# Mutations in an antibody Fv against a ThiS family protein

The target was a ThiS family protein from Actinomycetes.

Target sequence: MRENDGDTVGVQVRFFAAAAEAAGTDVATVQVARDLSVAETAAQAGGCGSDLNRVLSISSYLVGGLRESGQKRLADLDDLTDLTIDVLPPFAGG

Starting Fv, numbered sequentially along each chain: VH: QVQLVQSGAEVKKPGASVKVSCKGSGYTFTDYWMHWVRQAPGQRLEWIGEIYPDVGATKYNQKFKGRVTLTVDISASTAYMELSSLRSEDTAVYYCARLRFFLPTTGTLDIWGQGTLVTVSS VL: DVVMTQSPLSLPVTPGEPASISCRSSQSLQSSNSFVTLNWYLQKPGQSPQLLIYGISNRFSGVPDRFSGSGSGTDFTLKISRVEAEDVGVYYCMQRSPTSLTFGQGTKVEIK

Predicted starting complex, target first:
């Protein structure tokens, strides 16, 4: 059972290229509900702006260094301890 | 067996560029970040940057931003580090290294190439 | 950036005796807002660095149990319970943060 009723997950999000530009940062850390998706977590970490949401919709994601769908719910991951998400938009000019 | 094999030593003049290759074998090249680290004579290890081969996403140490370019050739399972506008202080052994996550946040450089000596002399 | 400071920088040891290497970071590595990892490497003479310890205290595959890592916050330690001749070389601590990796200066361990 996770501390504090286990309903939130600590997540560190790294933003690359257009995602970093839209988020205004290369990195953010958030505590989020377990039922959020990977993409929703990235959106919340980056401040939920419309520019960021557009970039997120075309991005790929790594969770703990492994490829993962942006629609994957955090609750469905194998290990929720200190998660890292990388937001990888299309390469250069994409 | 997992290994990273780098290109041979280079001698360059100030102002030139160098491109070092790093071929990975024994693992799925596109599944792991590739990092570059250098070690000047008598100095500590210094991180240069990282690339995720599948999509080409990069981050660079700010010290090198503007002079370094990391690329990959997926079909050849080979990563490249190009450093431009070379100076004598860029003389170092350059390493590629694979990042592996043993825990969700515990990424570390588990396999290193043999190193490539780049000498910049006038 | 996080600065990593090692001590001592030179550590002559007698075979069979313990050794201890300190690593201090300029910022806490284990705050609730920081998912930063601390790792230890050994670079034997003429070789590439090799991983010893990841995540402060976890031995990498094949690393003998005479090596142990510990610490928290800003203070970390690598211990060798009984130094052997094959343990000579330069030991580095390294932190990995979301935006950078930085290494300590290295501690040269040699047989006296």
């Amino acid at each position: 059972m996770r501390e504090n009723d286990g309903d939130t997950v600590g997540v560190q999000v790294r933003f690359f290229a257009a995602a970093a530009e839209a988020a205004g940062t290369d990195v953010a850390t958030v505590q989020v509900a377990r039922d959020l998706s990977v993409a929703e977590t990235a959106a919340q970490a980056g401040g939920c702006g419309s520019d960021l949401n557009r970039v997120l919709s075309i991005s790929s994601y790594l969770v703990g260094g492994l490829r993962e769908s942006g629609q994957k719910r955090l609750a469905d991951l194998d290990d929720l301890t200190d998660l890292t998400i990388d937001v990888l938009p299309p390469f250069a000019g994409g | 067996q997992v290994q990273l094999v780098q290109s041979g030593a280079e001698v360059k003049k100030p102002g030139a560029s160098v491109k070092v290759s790093c071929k990975g074998s024994g693992y799925t090249f596109t599944d792991y970040w590739m990092h570059w680290v250098r070690q000047a004579p008598g100095q500590r290890l210094e991180w240069i940057g990282e690339i995720y081969p599948d999509v080409g996403a990069t981050k660079y140490n700010q010290k090198f931003k503007g002079r370094v370019t990391l690329t990959v050739d997926i079909s050849a399972s080979t990563a490249y580090m190009e450093l431009s506008s070379l100076r004598s202080e860029d003389t170092a052994v350059y390493y590629c290294a694979r990042l592996r996550f043993f825990l969700p946040t515990t990424g570390t450089l588990d396999i290193w190439g043999q190193g490539t000596l780049v000498t910049v002399s006038s | 950036d996080v600065v990593m400071t090692q001590s001592p920088l030179s550590l002559p040891v007698t075979p069979g005796e313990p050794a201890s290497i300190s690593c201090r970071s300029s910022q806490s590595l284990q705050s609730s807002n920081s998912f930063v990892t601390l790792n230890w490497y050994l670079q034997k003479p003429g070789q590439s660095p090799q991983l010893l310890i990841y995540g402060i205290s976890n031995r990498f595959s094949g690393v003998p149990d005479r090596f142990s890592g510990s610490g928290s916050g800003t203070d970390f330690t690598l211990k060798i319970s009984r130094v052997e001749a094959e343990d000579v070389g330069v030991y580095y601590c390294m932190q990995r943060s979301p935006t950078s990796l930085t290494f300590g200066q290295g501690t040269k361990v040699e047989i006296k």

All structures and binding effects described here were computed rather than measured and, however plausible, remain predictions.

Trial 1. The VH Y52Q variant was predicted to lose much of its affinity relative to the starting design, which served as the first baseline. VH Y52, in CDR-H2, had packed against target L62 and L88, whereas the variant could not be placed on the target with confidence. A flexible, polar glutamine was probably a poor substitute for an aromatic ring against these leucines. The baseline was unchanged.

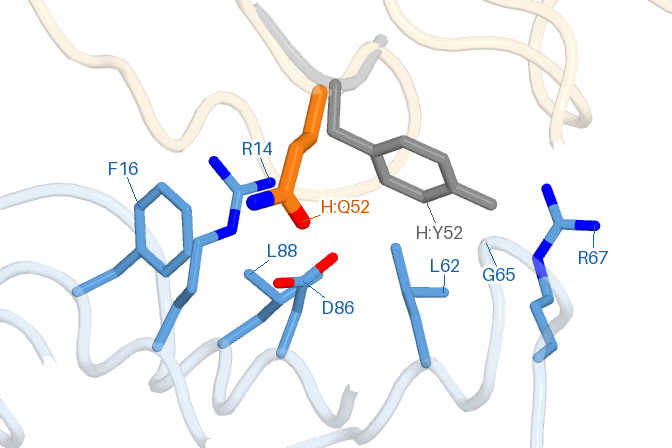
VH Y52Q laid onto the baseline pose near target L62 and L88, with the old side chain in gray, the new one in orange and target residues in blue. The close-ups each come from a single predicted structure, whose polar contacts are dashed; the text follows the consensus of the predictions, so the two can differ.

Trial 2. The binder with VH T105G and VL R96S was predicted to underperform the baseline by a wide margin. VH T105, in CDR-H3, had only grazed target D82, and VL R96, in CDR-L3, had sat near the like charge of target R14. Removing that charge might have been expected to help, but no reliable complex emerged. The contacts did not explain the loss, and the pair was dropped.

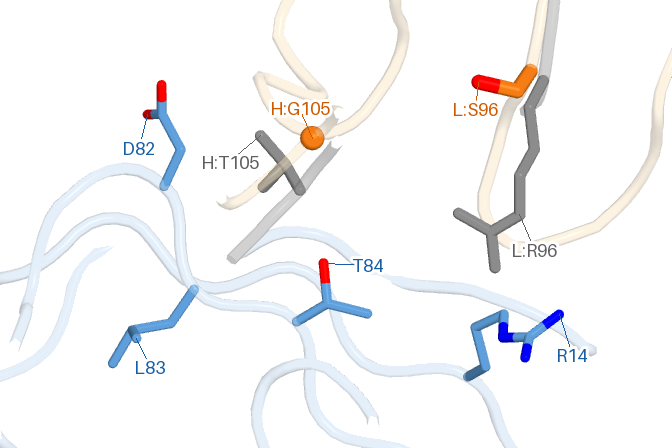
VH T105G and VL R96S laid onto the baseline pose, with target R14, D82, L83 and T84.

Trial 3. Under VH Y52F and VH F101Y, predicted binding to the target was improved. VH F52 still lay against target L62 and L88, and VH Y101, in CDR-H3, still covered target G64 and G65, although VH D54 stopped packing against target R67. A ring without a hydroxyl may have suited the leucines, and a ring with one the exposed glycine backbone, but the two effects were not separated. Both mutations entered the baseline.

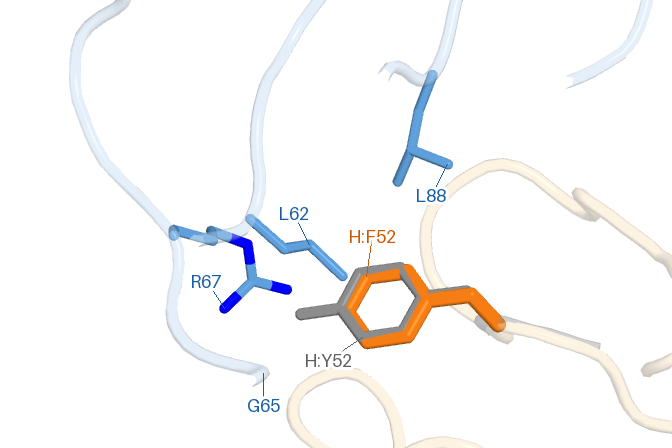
VH Y52F with target L62, G65, R67 and L88.

Trial 4. The VH L103R variant gained predicted affinity. The leucine, in CDR-H3, had made marginal contact with target D79, while the arginine formed no persistent contact, and VL F35 in CDR-L1 lost its packing against target G10. The contacts therefore did not account for the gain, though a positive charge may have been favorable near an acidic target loop. The mutation was carried forward.

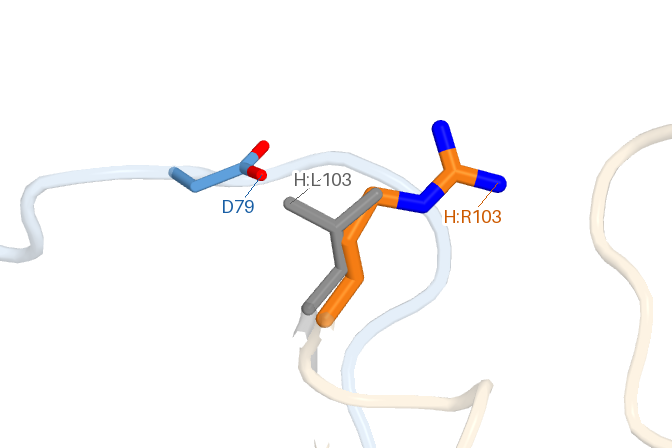
VH L103R with target D79.

Trial 5. The binder with VH Y101N and VL S34D fell far below the baseline in predicted binding. Where the tyrosine had rested on target G64 and G65, asparagine scarcely reached them, and VH W33 lost packing against target D86. In CDR-L1, VL residue 34 exchanged a faint contact with target D82 for one with target Q12. Either the loss of a flat ring over the glycines or a new negative charge near target D82 could have been responsible. Neither mutation was kept.

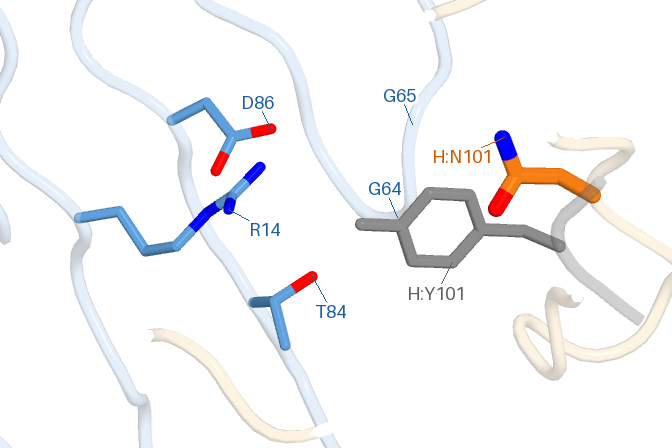
VH Y101N with target R14, G64, G65, T84 and D86.

Trial 6. With VH A57N and VH T105L, modelled binding was severely impaired. In the baseline, VH A57 of CDR-H2 lay against target F16 and F91, and VH T105 against target D82. The variant had no dependable binding mode. Asparagine may have been too large and polar for the aromatic patch, or leucine ill suited to the acidic loop. The baseline stood.

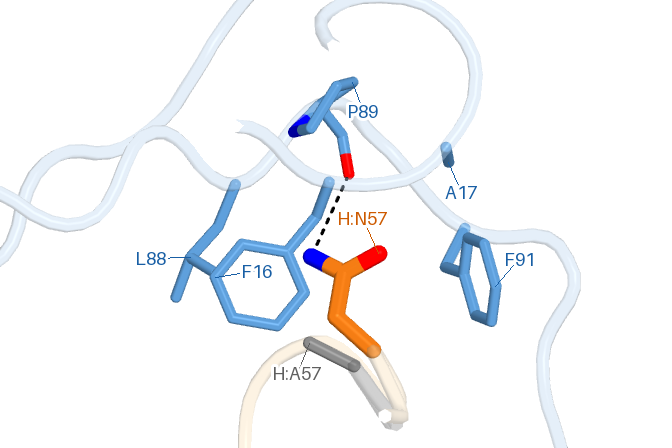
VH A57N with target F16, L88 and F91.

Trial 7. The variant carrying VH W33M and VH F52Y suffered a large loss of predicted affinity and was discarded. VH W33, in CDR-H1, had spanned target F16, L62, D86 and L88, sharing the leucines with VH F52, but the variant's position on the target was uncertain. Because the starting design had accommodated VH Y52, removal of the broad indole ring was the likelier cause, although it was not tested alone.

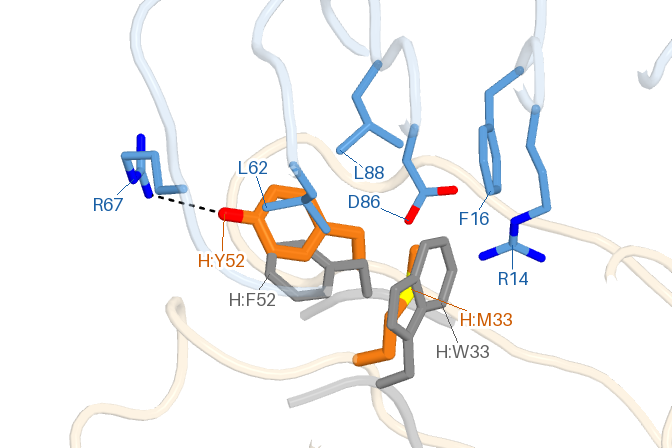
VH W33M and VH F52Y with target F16, L62, D86 and L88.

Trial 8. The binder with VH F52T and VH D54T was computed to bind far less well than the baseline. These CDR-H2 mutations removed both the ring on target L62 and L88 and the carboxylate that formed a salt bridge with target R67, and no credible complex was obtained. A short, neutral threonine could presumably replace neither interaction. Both were rejected.

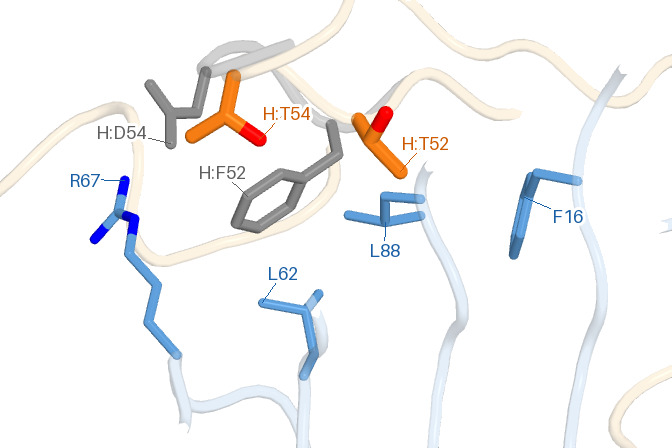
VH F52T and VH D54T laid onto the baseline pose, with target F16, L62, R67 and L88.

Trial 9. Under VH D54Y and VH K59R, predicted binding was roughly preserved. VH Y54 packed against target R67 without the former salt bridge. VH R59, also in CDR-H2, kept the lysine's hydrogen bond to the target F15 backbone and its contact with target F16, but lost the salt bridge to target D26 and approached the positive charge of target R14. The backbone hydrogen bond from VH T30 to target R67 and the contact of VH A57 with target F16 also disappeared. The contacts did not show what offset these losses. The baseline was retained.

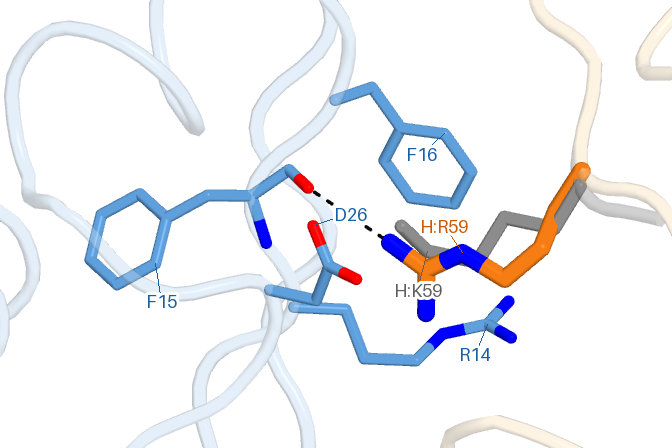
VH K59R with target R14, F15, F16 and D26.

Trial 10. The variant carrying VH T105G and VL P98G was predicted to gain affinity. VH G105 replaced the threonine's packing against target D82 with a hydrogen bond between the two backbones. VL G98, in CDR-L3, gave up the proline's packing against target Q12, R14 and V27 but kept its backbone hydrogen bond to target R14, and VL F35 regained contact with target G10. Glycine may have let the loops settle more favorably, although neither mutation could be credited alone. Tolerance of VH T105G here also suggested that VL R96S had caused the loss in trial 2. This variant became the baseline.

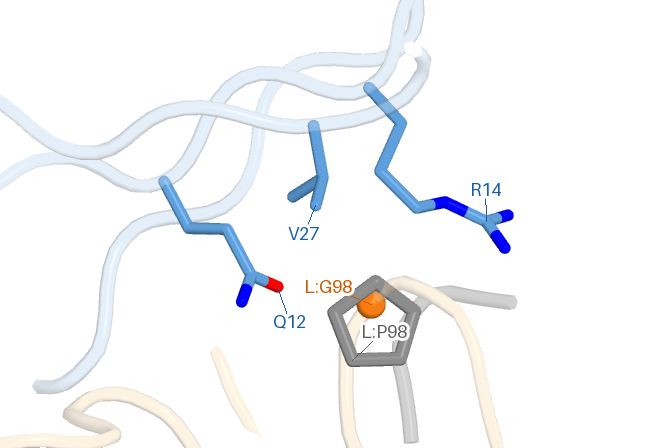
VL P98G with target Q12, R14 and V27.

Trial 11. The binder with VH V55N and VL F35Y greatly underperformed the baseline in the predictions. VH V55, in CDR-H2, had contacted target L88, and VL F35 had nestled among target G10, V11, Q12, T29 and D82. Both mutations added polarity to a packing side chain, which may have been costly, but without a trustworthy pose their effects could not be told apart. Neither was adopted.

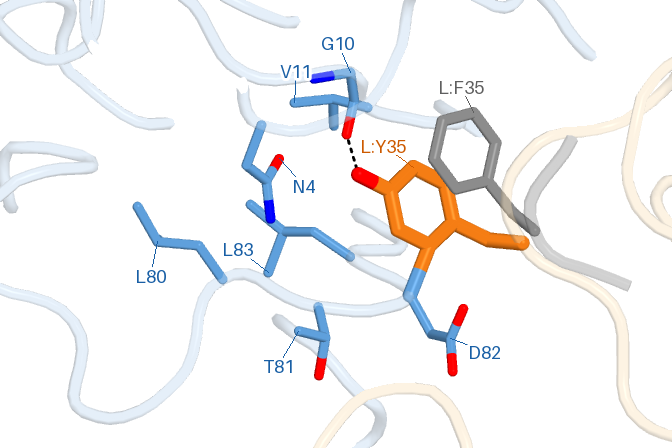
VL F35Y with target G10, V11, T81, D82 and L83.

Trial 12. With VH A57K and VL T99V, computed binding was strongly impaired, and the Fv had no well-defined placement. VH A57 had abutted target F16, and VL T99, in CDR-L3, had rested against target V27. Valine is close to threonine in size, so the long, charged lysine was the more probable cause. This agreed with trial 6, though VH position 57 was never changed alone. The baseline was unchanged.

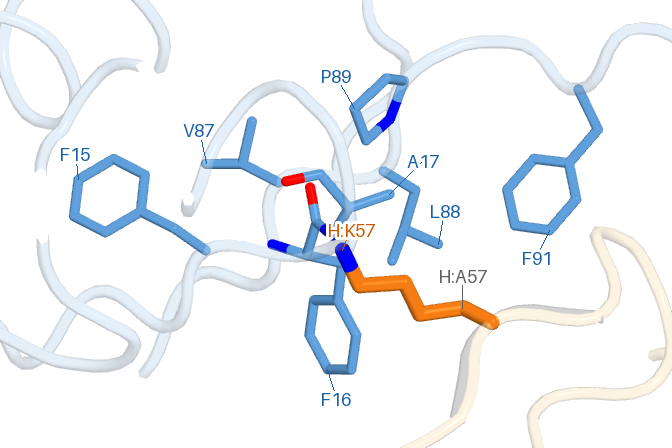
VH A57K laid onto the baseline pose, with target F16, L88 and F91.

Trial 13. The variant carrying VH F52Y and VL F35Y lost predicted affinity. VH Y52 kept the contacts with target L62 and L88. VL Y35 added a hydrogen bond to the target G10 backbone and stayed against target G10, Q12, T29 and D82, but no longer packed against target V11, while VH W33 lost its packing with target D86. The new bond apparently did not repay the lost packing or the cost of bringing hydroxyls into the interface. Both phenylalanines were retained.

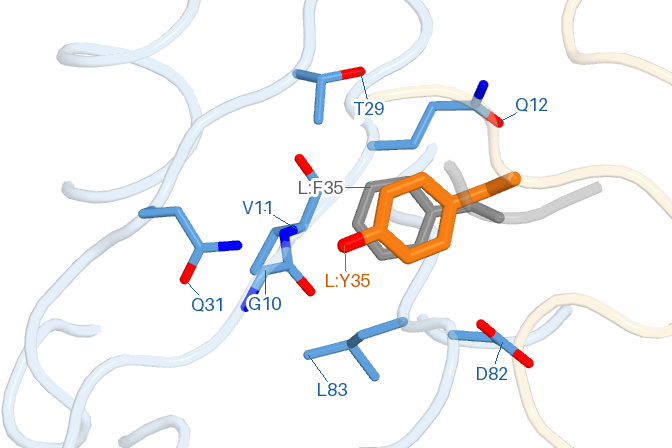
VL F35Y with target G10, V11, Q12, T29 and D82.

Trial 14. The binder with VH W33H and VH Y101L was predicted to fall well short of the baseline, with no convincing bound arrangement. Histidine offered a smaller, more polar ring where tryptophan had covered target F16, L62 and D86, and leucine lacked the flat face that tyrosine had presented to target G64 and G65. Together with trials 5 and 7, this large loss suggested a need for large aromatic residues at these positions. The pair was discarded.

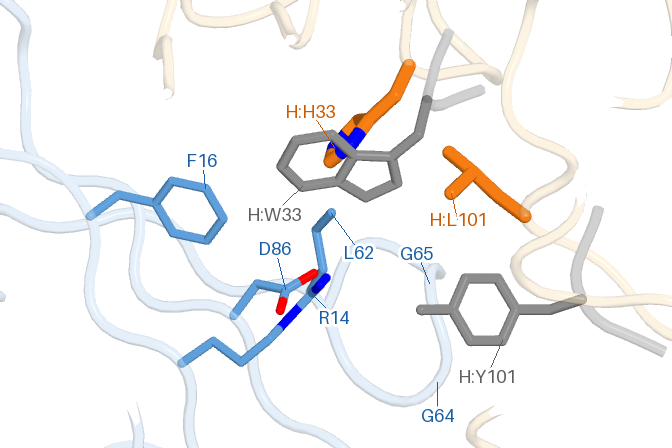
VH W33H and VH Y101L with target F16, L62, G64, G65 and D86.

Trial 15. Under VH F52Y and VH V55N, expected binding was sharply reduced. VH F52 and V55 had both packed against target L88, the former also against target L62, and the variant could not be positioned reliably. Both variants containing VH V55N had now behaved this way, whereas their partner mutations, combined in trial 13, had cost less. This pointed to the polar asparagine beside target L88 as the main liability. The baseline stood.

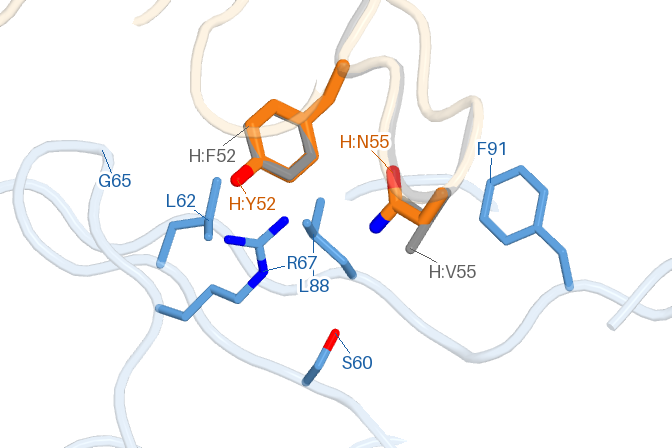
VH F52Y and VH V55N laid onto the baseline pose, with target L62, R67, L88 and F91.

Trial 16. The VH E50W variant showed a large drop in predicted affinity and was rejected. VH E50, in CDR-H2, had formed a salt bridge with target R14, and the variant gave no reliable complex. Tryptophan both removed the complementary charge and added considerable bulk, and either could have disrupted the interface.

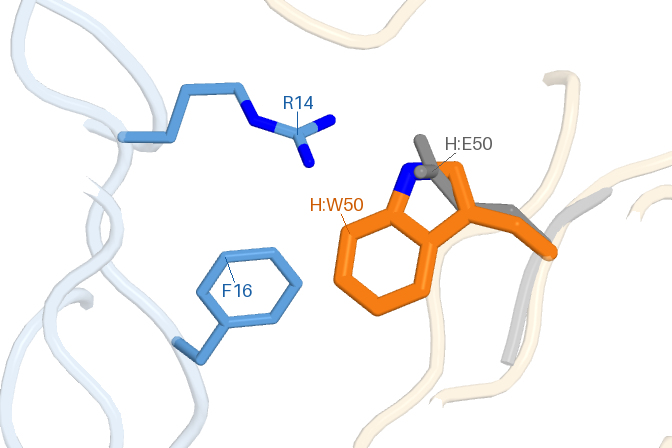
VH E50W laid onto the baseline pose, with target R14 and F16.

Trial 17. The binder with VH D54L was predicted to underperform the baseline. Leucine packed against target R67 but could not form the aspartate's salt bridge, which suggested that the charge was useful. It did not appear indispensable, since tyrosine, whose ring can stack with arginine, had been tolerated alongside VH K59R in trial 9. The aspartate was kept.

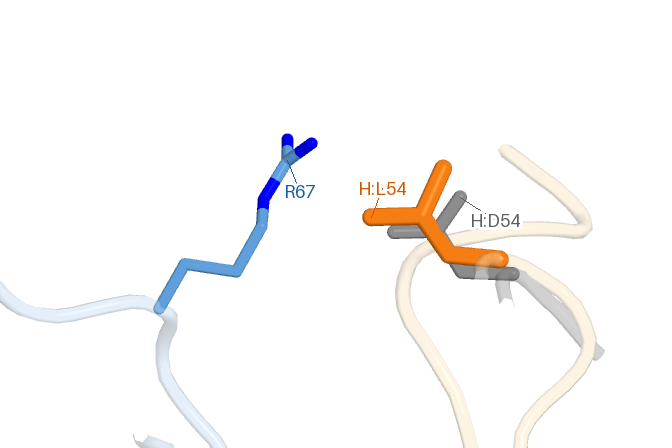
VH D54L with target R67.

The best design was the baseline established in trial 10, which carried VH Y52F, F101Y, L103R and T105G together with VL P98G. Its predicted binding was far better than that of the starting design, and its interface was modelled with confidence.

Final Fv: VH: QVQLVQSGAEVKKPGASVKVSCKGSGYTFTDYWMHWVRQAPGQRLEWIGEIFPDVGATKYNQKFKGRVTLTVDISASTAYMELSSLRSEDTAVYYCARLRYFRPGTGTLDIWGQGTLVTVSS VL: DVVMTQSPLSLPVTPGEPASISCRSSQSLQSSNSFVTLNWYLQKPGQSPQLLIYGISNRFSGVPDRFSGSGSGTDFTLKISRVEAEDVGVYYCMQRSGTSLTFGQGTKVEIK

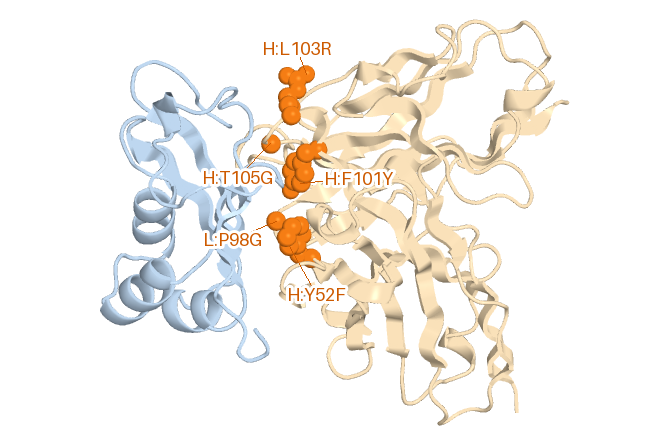
The whole final complex, with the target in pale blue, the binder in pale orange and side chains that differ from the start as orange spheres.

Overall, the predictions favored aromatic and nonpolar cover for the target's strand residues F16, L62 and L88, supplied by tryptophan at VH 33, phenylalanine at VH 52, valine at VH 55 and a small alanine at VH 57. They also favored a flat ring at VH 101 over target G64 and G65, and phenylalanine at VL 35 against target G10 to Q12. Complementary charges accompanied this packing, with VH E50 paired to target R14, VH D31 and D54 to target R67, and VH K59 to target D26. Arginine was preferred to leucine at VH 103, and glycines at VH 105 and VL 98, which hydrogen-bonded through their backbones to target D82 and R14, were favored as a pair.

The changes to avoid, inferred mostly from paired mutations, were smaller replacements for the rings at VH 33, 52 and 101, polar or larger residues at VH 55 and 57, a bulky neutral residue at VH 50, and leucine at VH 54. The predictions also supported leaving VL R96 in place, despite its nearness to the like charge of target R14.